# Side-chain swaps in a minibinder against a Comamonadaceae GAF domain protein

The starting design was a 72-residue minibinder directed at a GAF domain-containing protein from Comamonadaceae. All structures and binding effects described here were computed, not measured.

Target sequence: MLDIDLTAPTTLLRSVLATGGIVPALALLNDRTQFRFTAIYKLSGEVMRAAHAFDRDSEYRTWLKVVPLGRSFCQHAVEHGEFVTSHASKDQRLMNRPYAGFVESYYGQLLVRNGTPYGTFIHFDLEPRSIGAPEVSFLREVIPQFLDYLD

Starting design: MSEEEKKEQRVLIKALAKALRNQGVKVDEKLIKSFKKMTPENLKAVVKDLMSNFYSPEEIEKYIKEAFKEAQ

Predicted structure:
Amino acid sequence: MLDIDLTAPTTLLRSVLATGGIVPALALLNDRTQFRFTAIYKLSGEVMRAAHAFDRDSEYRTWLKVVPLGRSFCQHAVEHGEFVTSHASKDQRLMNRPYAGFVESYYGQLLVRNGTPYGTFIHFDLEPRSIGAPEVSFLREVIPQFLDYLD
Amino acid sequence: MSEEEKKEQRVLIKALAKALRNQGVKVDEKLIKSFKKMTPENLKAVVKDLMSNFYSPEEIEKYIKEAFKEAQ
Repeated sequence: MLDIDLTAPTTLLRSVLATGGIVPALALLNDRTQFRFTAIYKLSGEVMRAAHAFDRDSEYRTWLKVVPLGRSFCQHAVEHGEFVTSHASKDQRLMNRPYAGFVESYYGQLLVRNGTPYGTFIHFDLEPRSIGAPEVSFLREVIPQFLDYLD
Repeated sequence: MSEEEKKEQRVLIKALAKALRNQGVKVDEKLIKSFKKMTPENLKAVVKDLMSNFYSPEEIEKYIKEAFKEAQ
């Protein structure tokens, strides 16, 4: 079970990126989880700007386009390469973050292009959600595929 | 949380919901529930962040001031 062959989902993601672009690829990855949102945020100075976003429930997600880095959970992902919380309001690492309690679950991975932080790939939800180690390992393997498609 | 803080929270949520709906954003019960988990201090910061996607700082302050005025 823990030695799952990732060739098929990795190949599928590559194909969807090539034929459908970034948002369909985000949707493909989102469908593997219970998170409502999957997005790529670009780091621009001191803000995170949503470059691409998928909302499994609706297309009304423009209210999270730009978030200050210091107030977002992405700061942890940028500093440490990756960040995961299943219940932000109960996570002591987030006790001073204004978004804790509003965003309750988050997975984020730093995207680096040519040695420079580009931004983050994230899954997040307003409800507590969990993500298992096998899925995290899969995401680490496949999310670099997005880099060739990002501006 | 004090009664004054509870009033401040209600006012900020009302201002944000009105502002978002004016821009065609769906503000459902789930989103309102999430805002209600926040202290007024955190909510004020988040309200400004969210509204800044649509409104200038001056417009944001007008929405907030109007909501407080209506709650008197």

The binder engaged mainly through helices 2 and 3. Its L31, S34, F35 and M38 gathered around target F102, while V25, L31, L50 and F54 lay against target W63. Binder N42 and V46 met target P98, K37 and D49 formed salt bridges with target E104 and R71, respectively, and N53 hydrogen-bonded to the target backbone.

## A45→W

Binder A45, in helix 3, grazed target R71 and P98. The swap left an equally good predicted binder and was not kept. Tryptophan covered target R71, P98 and Y99, but binder D49 lost its salt bridge, perhaps cancelling the gain.

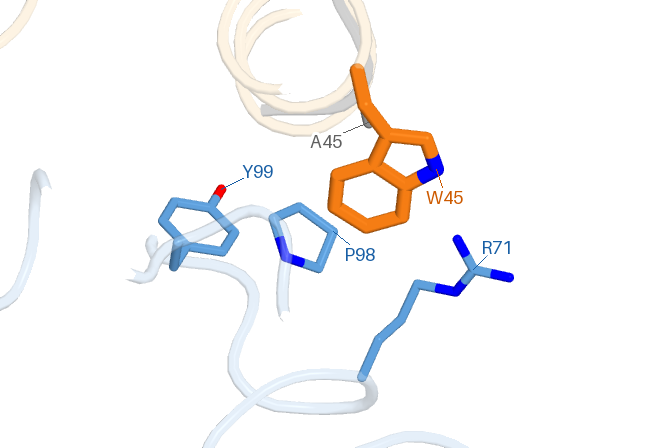
A45→W beside target R71, P98 and Y99, with the old side chain gray, the new one orange and target residues blue. Each close-up shows one of several predicted models, with close polar atoms joined by dashes; a bond that most other predictions lack is treated as absent in the text.

## N42→D/L50→H

In helix 3, N42 touched target P98, and L50 touched target W63 and L64. Modelling placed this mutant far below the best design so far. No reliable pose emerged; either a charge beside proline or a polar ring among hydrophobic groups could have been responsible.

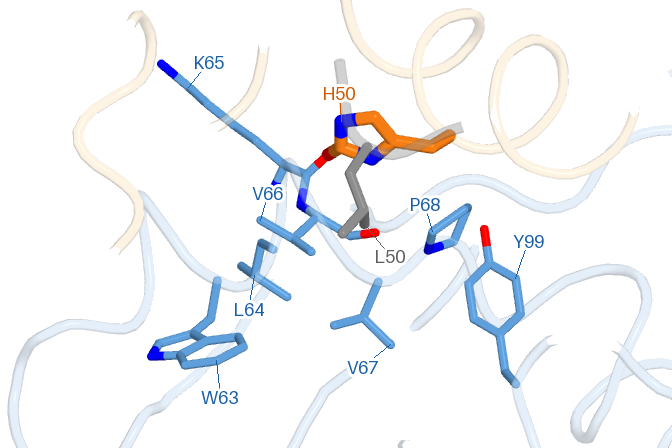
L50→H with target W63 through P68 and Y99.

## F35→H

F35, in helix 2, rested on target F102. Predicted binding by the mutant trailed that of the best design so far. Its placement was uncertain, but the more polar histidine was probably a poorer partner for a phenyl ring.

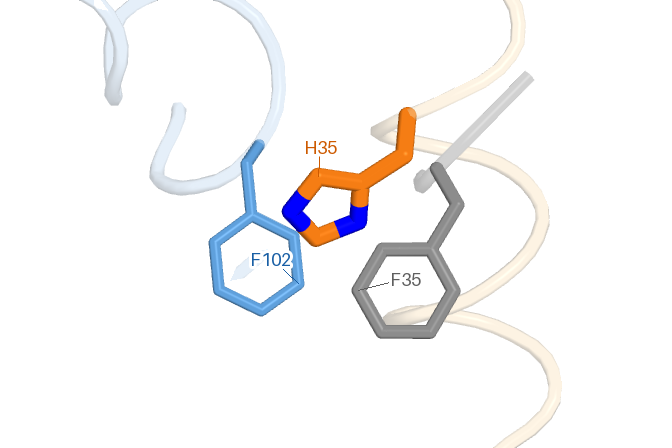
F35→H, laid onto the earlier pose, with target F102.

## V25→A/D49→E

Loop residue V25 touched target W63, while D49 paired with target R71, hydrogen-bonded to Y99 and lay against P68. Together the swaps left a weaker predicted binder. Without a dependable pose, reduced hydrophobic cover could not be separated from the effect of a longer acid.

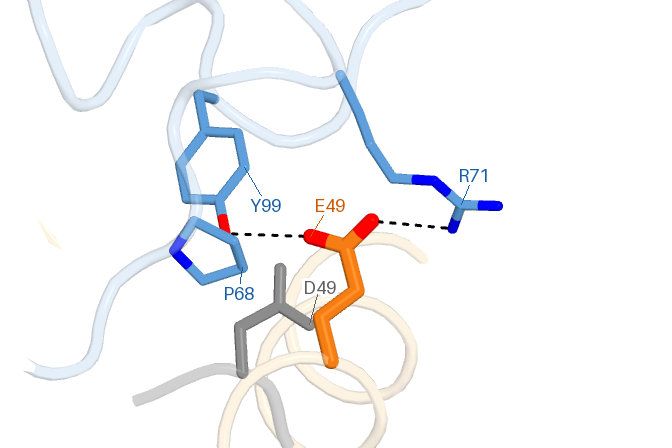
D49→E with target P68, R71 and Y99.

## D28→E/L31→F

Loop residue D28 had no lasting target contact, and L31 in helix 2 touched target W63 and F102. The calculations put this mutant above the best design so far, and both swaps were carried forward. E28 reached target R36 to form a salt bridge, although acidic D55 and E59 were nearby. F31 added target F37, L64 and L126 to the leucine's contacts, suggesting that the ring filled a hydrophobic patch more completely. Either swap could have supplied the gain.

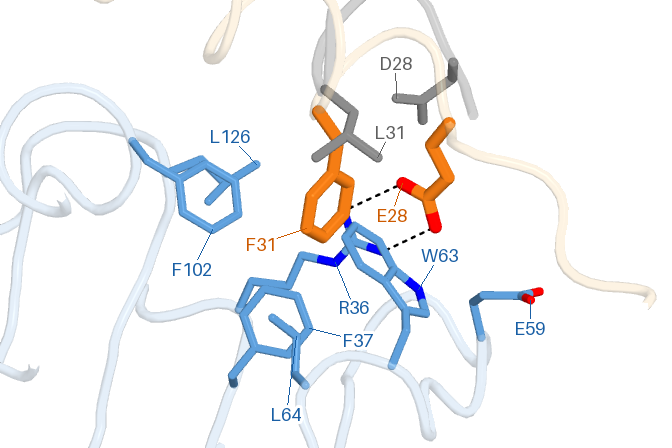
D28→E/L31→F with target R36, F37, E59, W63, L64, F102 and L126.

## D49→N

Binder D49 still bridged to target R71 and hydrogen-bonded to Y99. Computed binding by the asparagine mutant fell far short of the best design so far. No clear pose was found. Because the amide nearly matches aspartate in shape, the charge probably mattered.

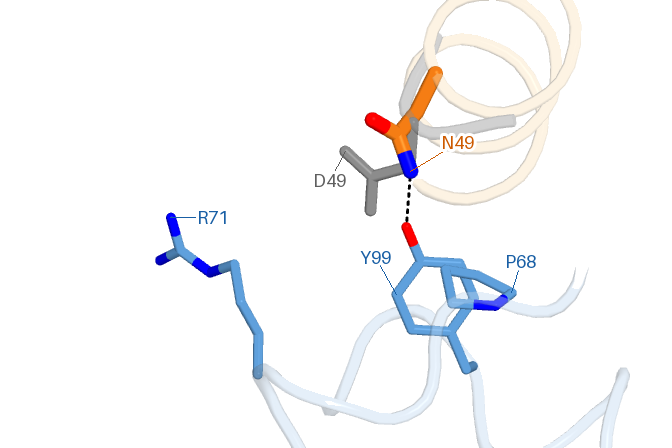
D49→N with target P68, R71 and Y99.

## D49→E

This swap lengthened the acid facing target R71 and Y99, now with no accompanying change. It left a much weaker predicted binder, with no settled pose. Charge alone seemed insufficient, as one extra methylene may have misplaced the carboxylate.

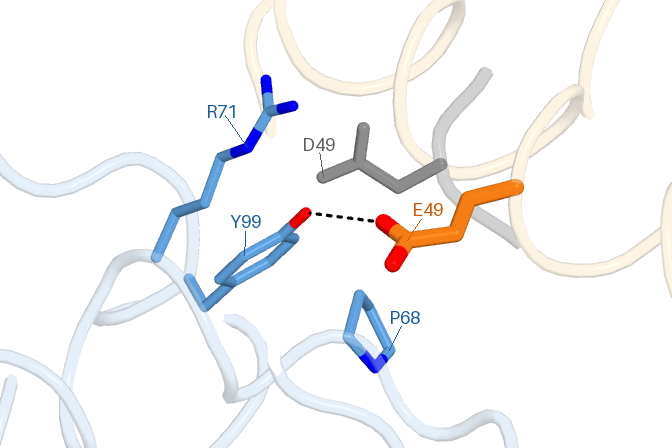
D49→E with target P68, R71 and Y99.

## D49→L

Leucine replaced the same aspartate, beside target P68, R71 and Y99. Modelling ranked the mutant far beneath the best design so far. Its position was unresolved, but leucine could offer neither the salt bridge nor the side-chain hydrogen bond.

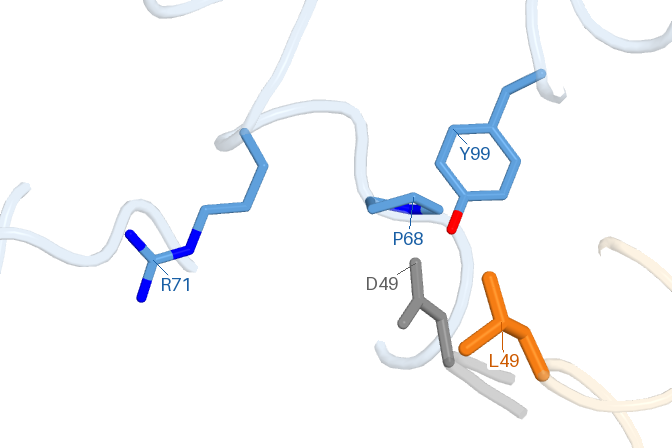
D49→L with target P68, R71 and Y99.

## E28→K

Binder E28 paired with target R36, close to target D55 and E59. Predicted binding after the charge reversal lagged behind that of the best design so far. Lysine paired with target E59 instead, while binder L20 and F35 lost target W63, and F31 lost target L64. The new bridge apparently did not repay these losses.

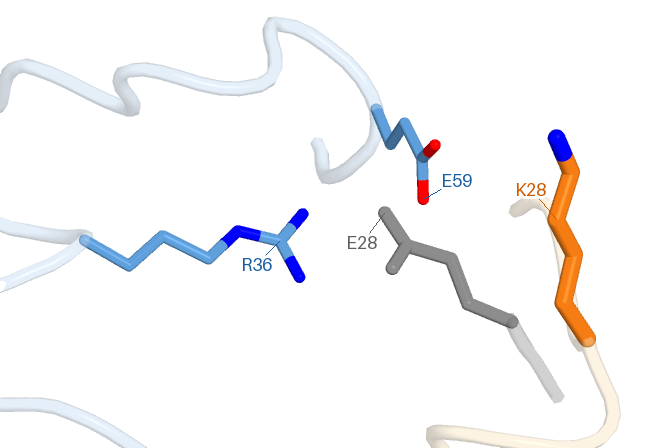
E28→K with target R36 and E59.

## K26→R/K30→V/L50→F

Loop residue K26 had no persistent contact. K30, in helix 2, paired with target D57 but sat near positively charged R36, and L50 touched target W63. The swaps left a stronger predicted binder, and all three were retained.

R26 only brushed target R61, V30 settled against target L126, and F50 reached target L64 and F102. Relief of repulsion and added hydrophobic packing were both plausible causes, though no swap was tested alone.

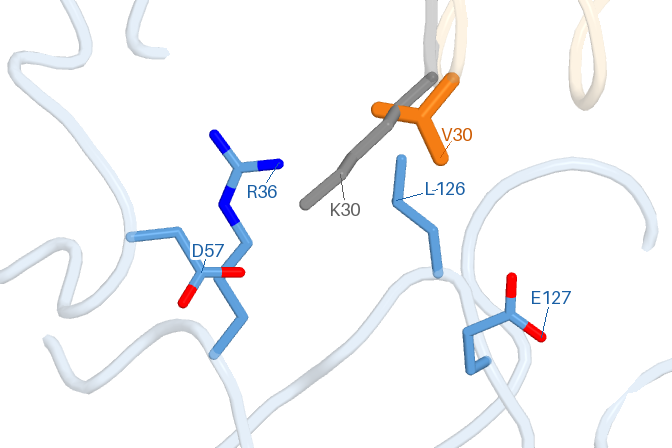
K30→V with target R36, D57, L126 and E127.

## N42→E/V46→I

In helix 3, N42 and V46 both touched target P98, and V46 also met Y99. The calculations placed the mutant far below the best design so far. No credible pose was obtained. The added charge or the extra bulk may have suited this close-fitting patch poorly.

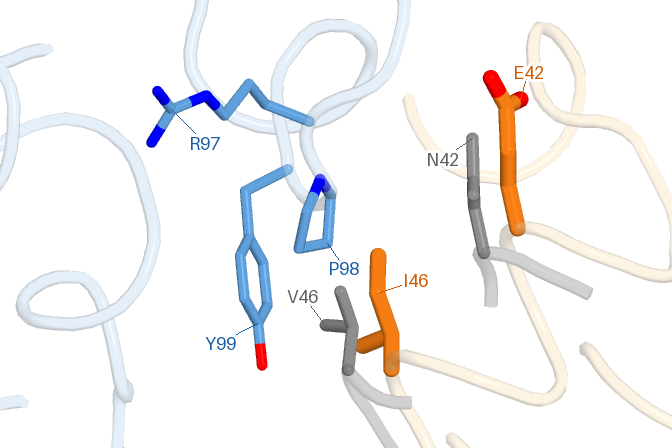
N42→E/V46→I with target R97, P98 and Y99.

## E28→D/F35→M/D49→N

E28 and D49 bridged to target R36 and R71, respectively, and F35 lay on target F102. Modelled binding fell far behind that of the best design so far. In a shifted pose, D28 hydrogen-bonded to target W63, M35 stayed on F102, and N49 merely rested on P68 and Y99. Both bridges disappeared, as did the one from binder K37 to target E104. D49→N had already been costly alone and might explain much of the decline.

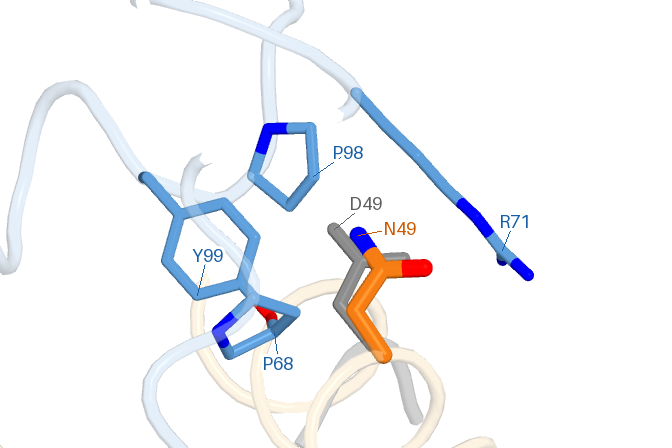
D49→N with target P68, R71, P98 and Y99, the old binder laid onto the new pose.

## S34→N

S34, in helix 2, lay against target F102. The swap left a stronger predicted binder and was carried forward. Asparagine kept that contact and hydrogen-bonded to the backbone of target F102 and L126, while binder K33 gained a salt bridge with target E127. The longer amide probably reached backbone groups that serine could not.

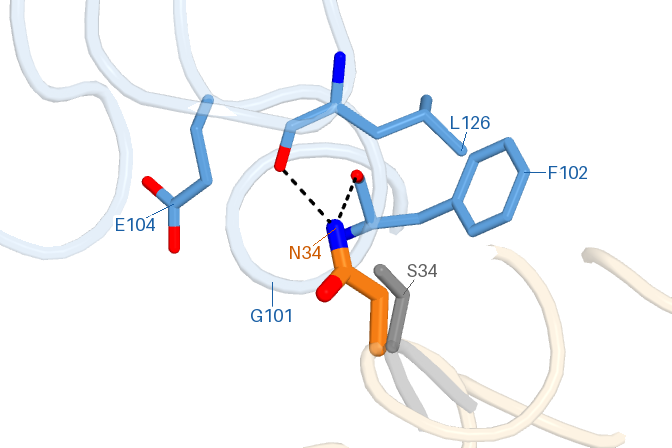
S34→N with target G101, F102, E104 and L126.

## F31→L/D49→E

F31 contacted target F37, F102 and L126, and D49 held target R71 and Y99. Modelling put this mutant far below the best design so far. The binder shifted, leaving L31 on target W63 and F102 only. E49 still hydrogen-bonded to target Y99 but missed R71, consistent with a need for the shorter acid.

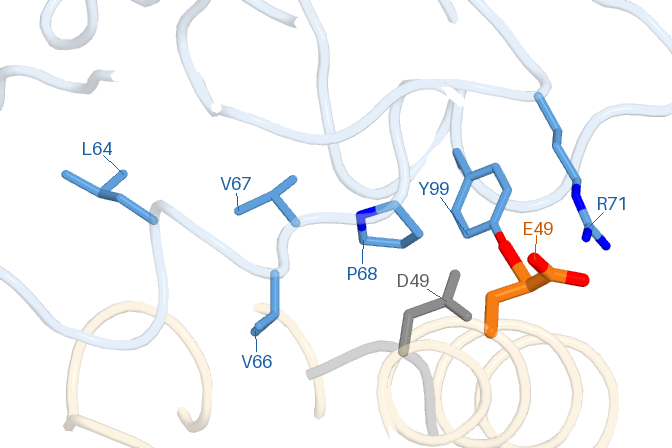
D49→E with target L64, V66, V67, P68, R71 and Y99.

## V25→I/E28→N/D49→K

V25 touched target T62, while E28 and D49 paired with target R36 and R71. Predicted binding trailed that of the best design so far by a wide margin. No convincing pose remained, plausibly because both acids were gone and lysine would repel target R71.

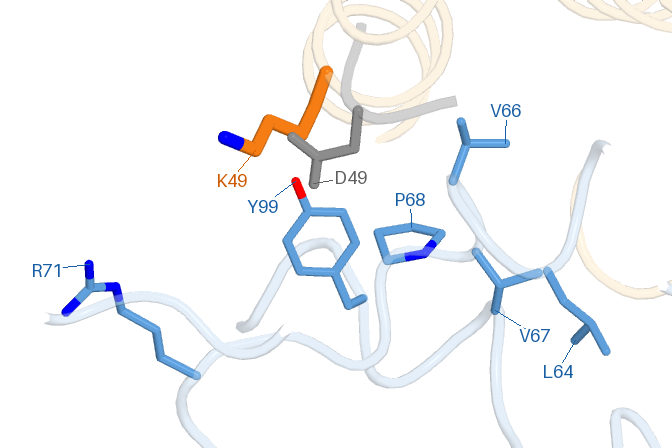
D49→K with target L64, V66, V67, P68, R71 and Y99.

## F31→D/N53→V

F31 sat among target F37, F102 and L126, and N53 in helix 3 hydrogen-bonded to the backbone of target W63 and K65. The swaps left a far weaker predicted binder that could not be placed reliably. A charge in the hydrophobic patch and loss of the amide were both likely liabilities.

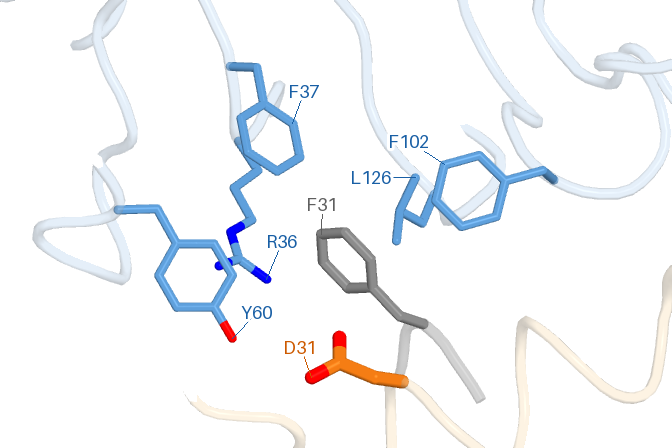
F31→D, laid onto the earlier pose, with target R36, F37, Y60, F102 and L126.

## F35→I/F50→L/N53→Q

F35 and F50 both touched target F102, F50 also met L64, and N53 bound the target backbone. The calculations ranked the mutant far beneath the best design so far. I35 stayed on target F102, L50 touched W63 instead, and Q53 added a backbone hydrogen bond to V66. Binder F31 lost target F37. Poorer aromatic packing may have contributed, but the contacts did not fully explain so large a drop.

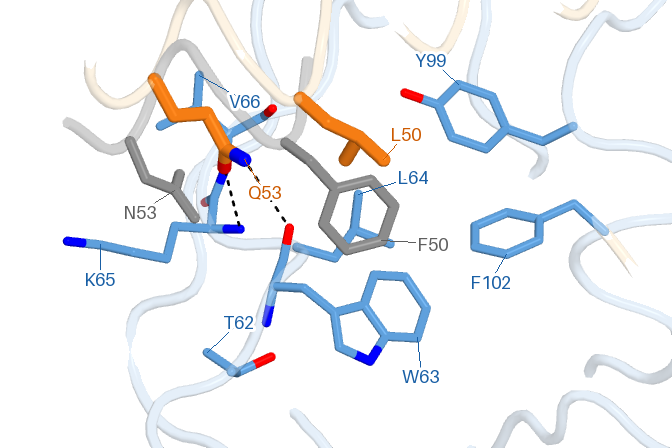
F50→L/N53→Q with target T62 through V66, Y99 and F102.

## D49→W

Tryptophan replaced the aspartate that held target R71 and Y99. Computed binding fell far short of the best design so far. The ring lay against target W63, L64 and Y99 and hydrogen-bonded to the V66 backbone. These contacts apparently could not make up for losing the aspartate's interactions and the contact of binder F31 with target F37.

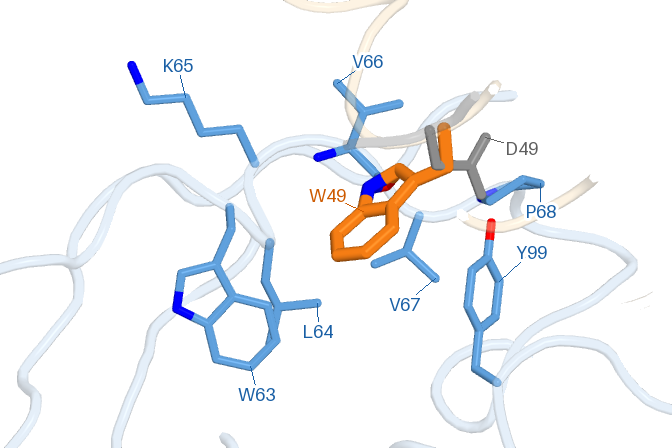
D49→W with target W63 through P68 and Y99.

## The resulting design and the target's preferences

The best design overall carried K26→R/D28→E/K30→V/L31→F/S34→N/L50→F. It was predicted to bind far better than the start, with a confidently modelled interface.

Final design: MSEEEKKEQRVLIKALAKALRNQGVRVEEVFIKNFKKMTPENLKAVVKDFMSNFYSPEEIEKYIKEAFKEAQ

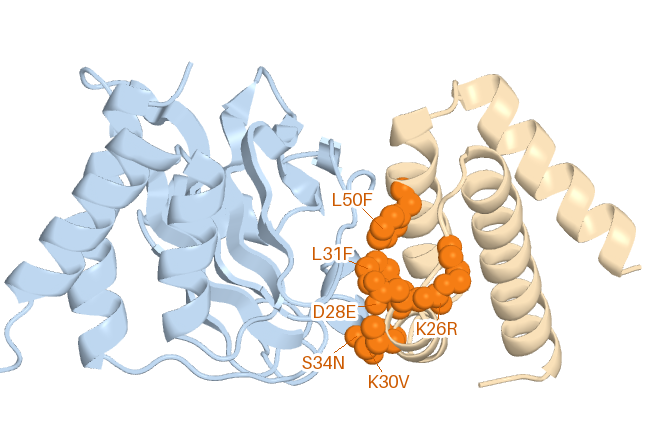
The final complex, target pale blue and binder pale orange, with side chains that differ from the start as orange spheres.

The predictions favored a hydrophobic core around target F102, built from binder F31, F35, M38 and F50, with F31 extending to target F37 and V30 covering target L126. Binder V46 lay on target P98 and Y99. Support for V30, F31, V46 and F50 came only from combined swaps.

Around that core, the predictions favored aspartate at binder position 49 for target R71 and Y99, glutamate at 28 for target R36, and asparagine at 34 for the target backbone. Binder N53 supplied further backbone hydrogen bonds, and K33 and K37 paired with target E127 and E104.

The clearest change to avoid was replacing binder D49, even with glutamate or asparagine. Lysine at 28 and histidine at 35 were also disfavored, as were combinations that put an acid at 31 or 42. Extra bulk at 45 brought more contact but no predicted gain.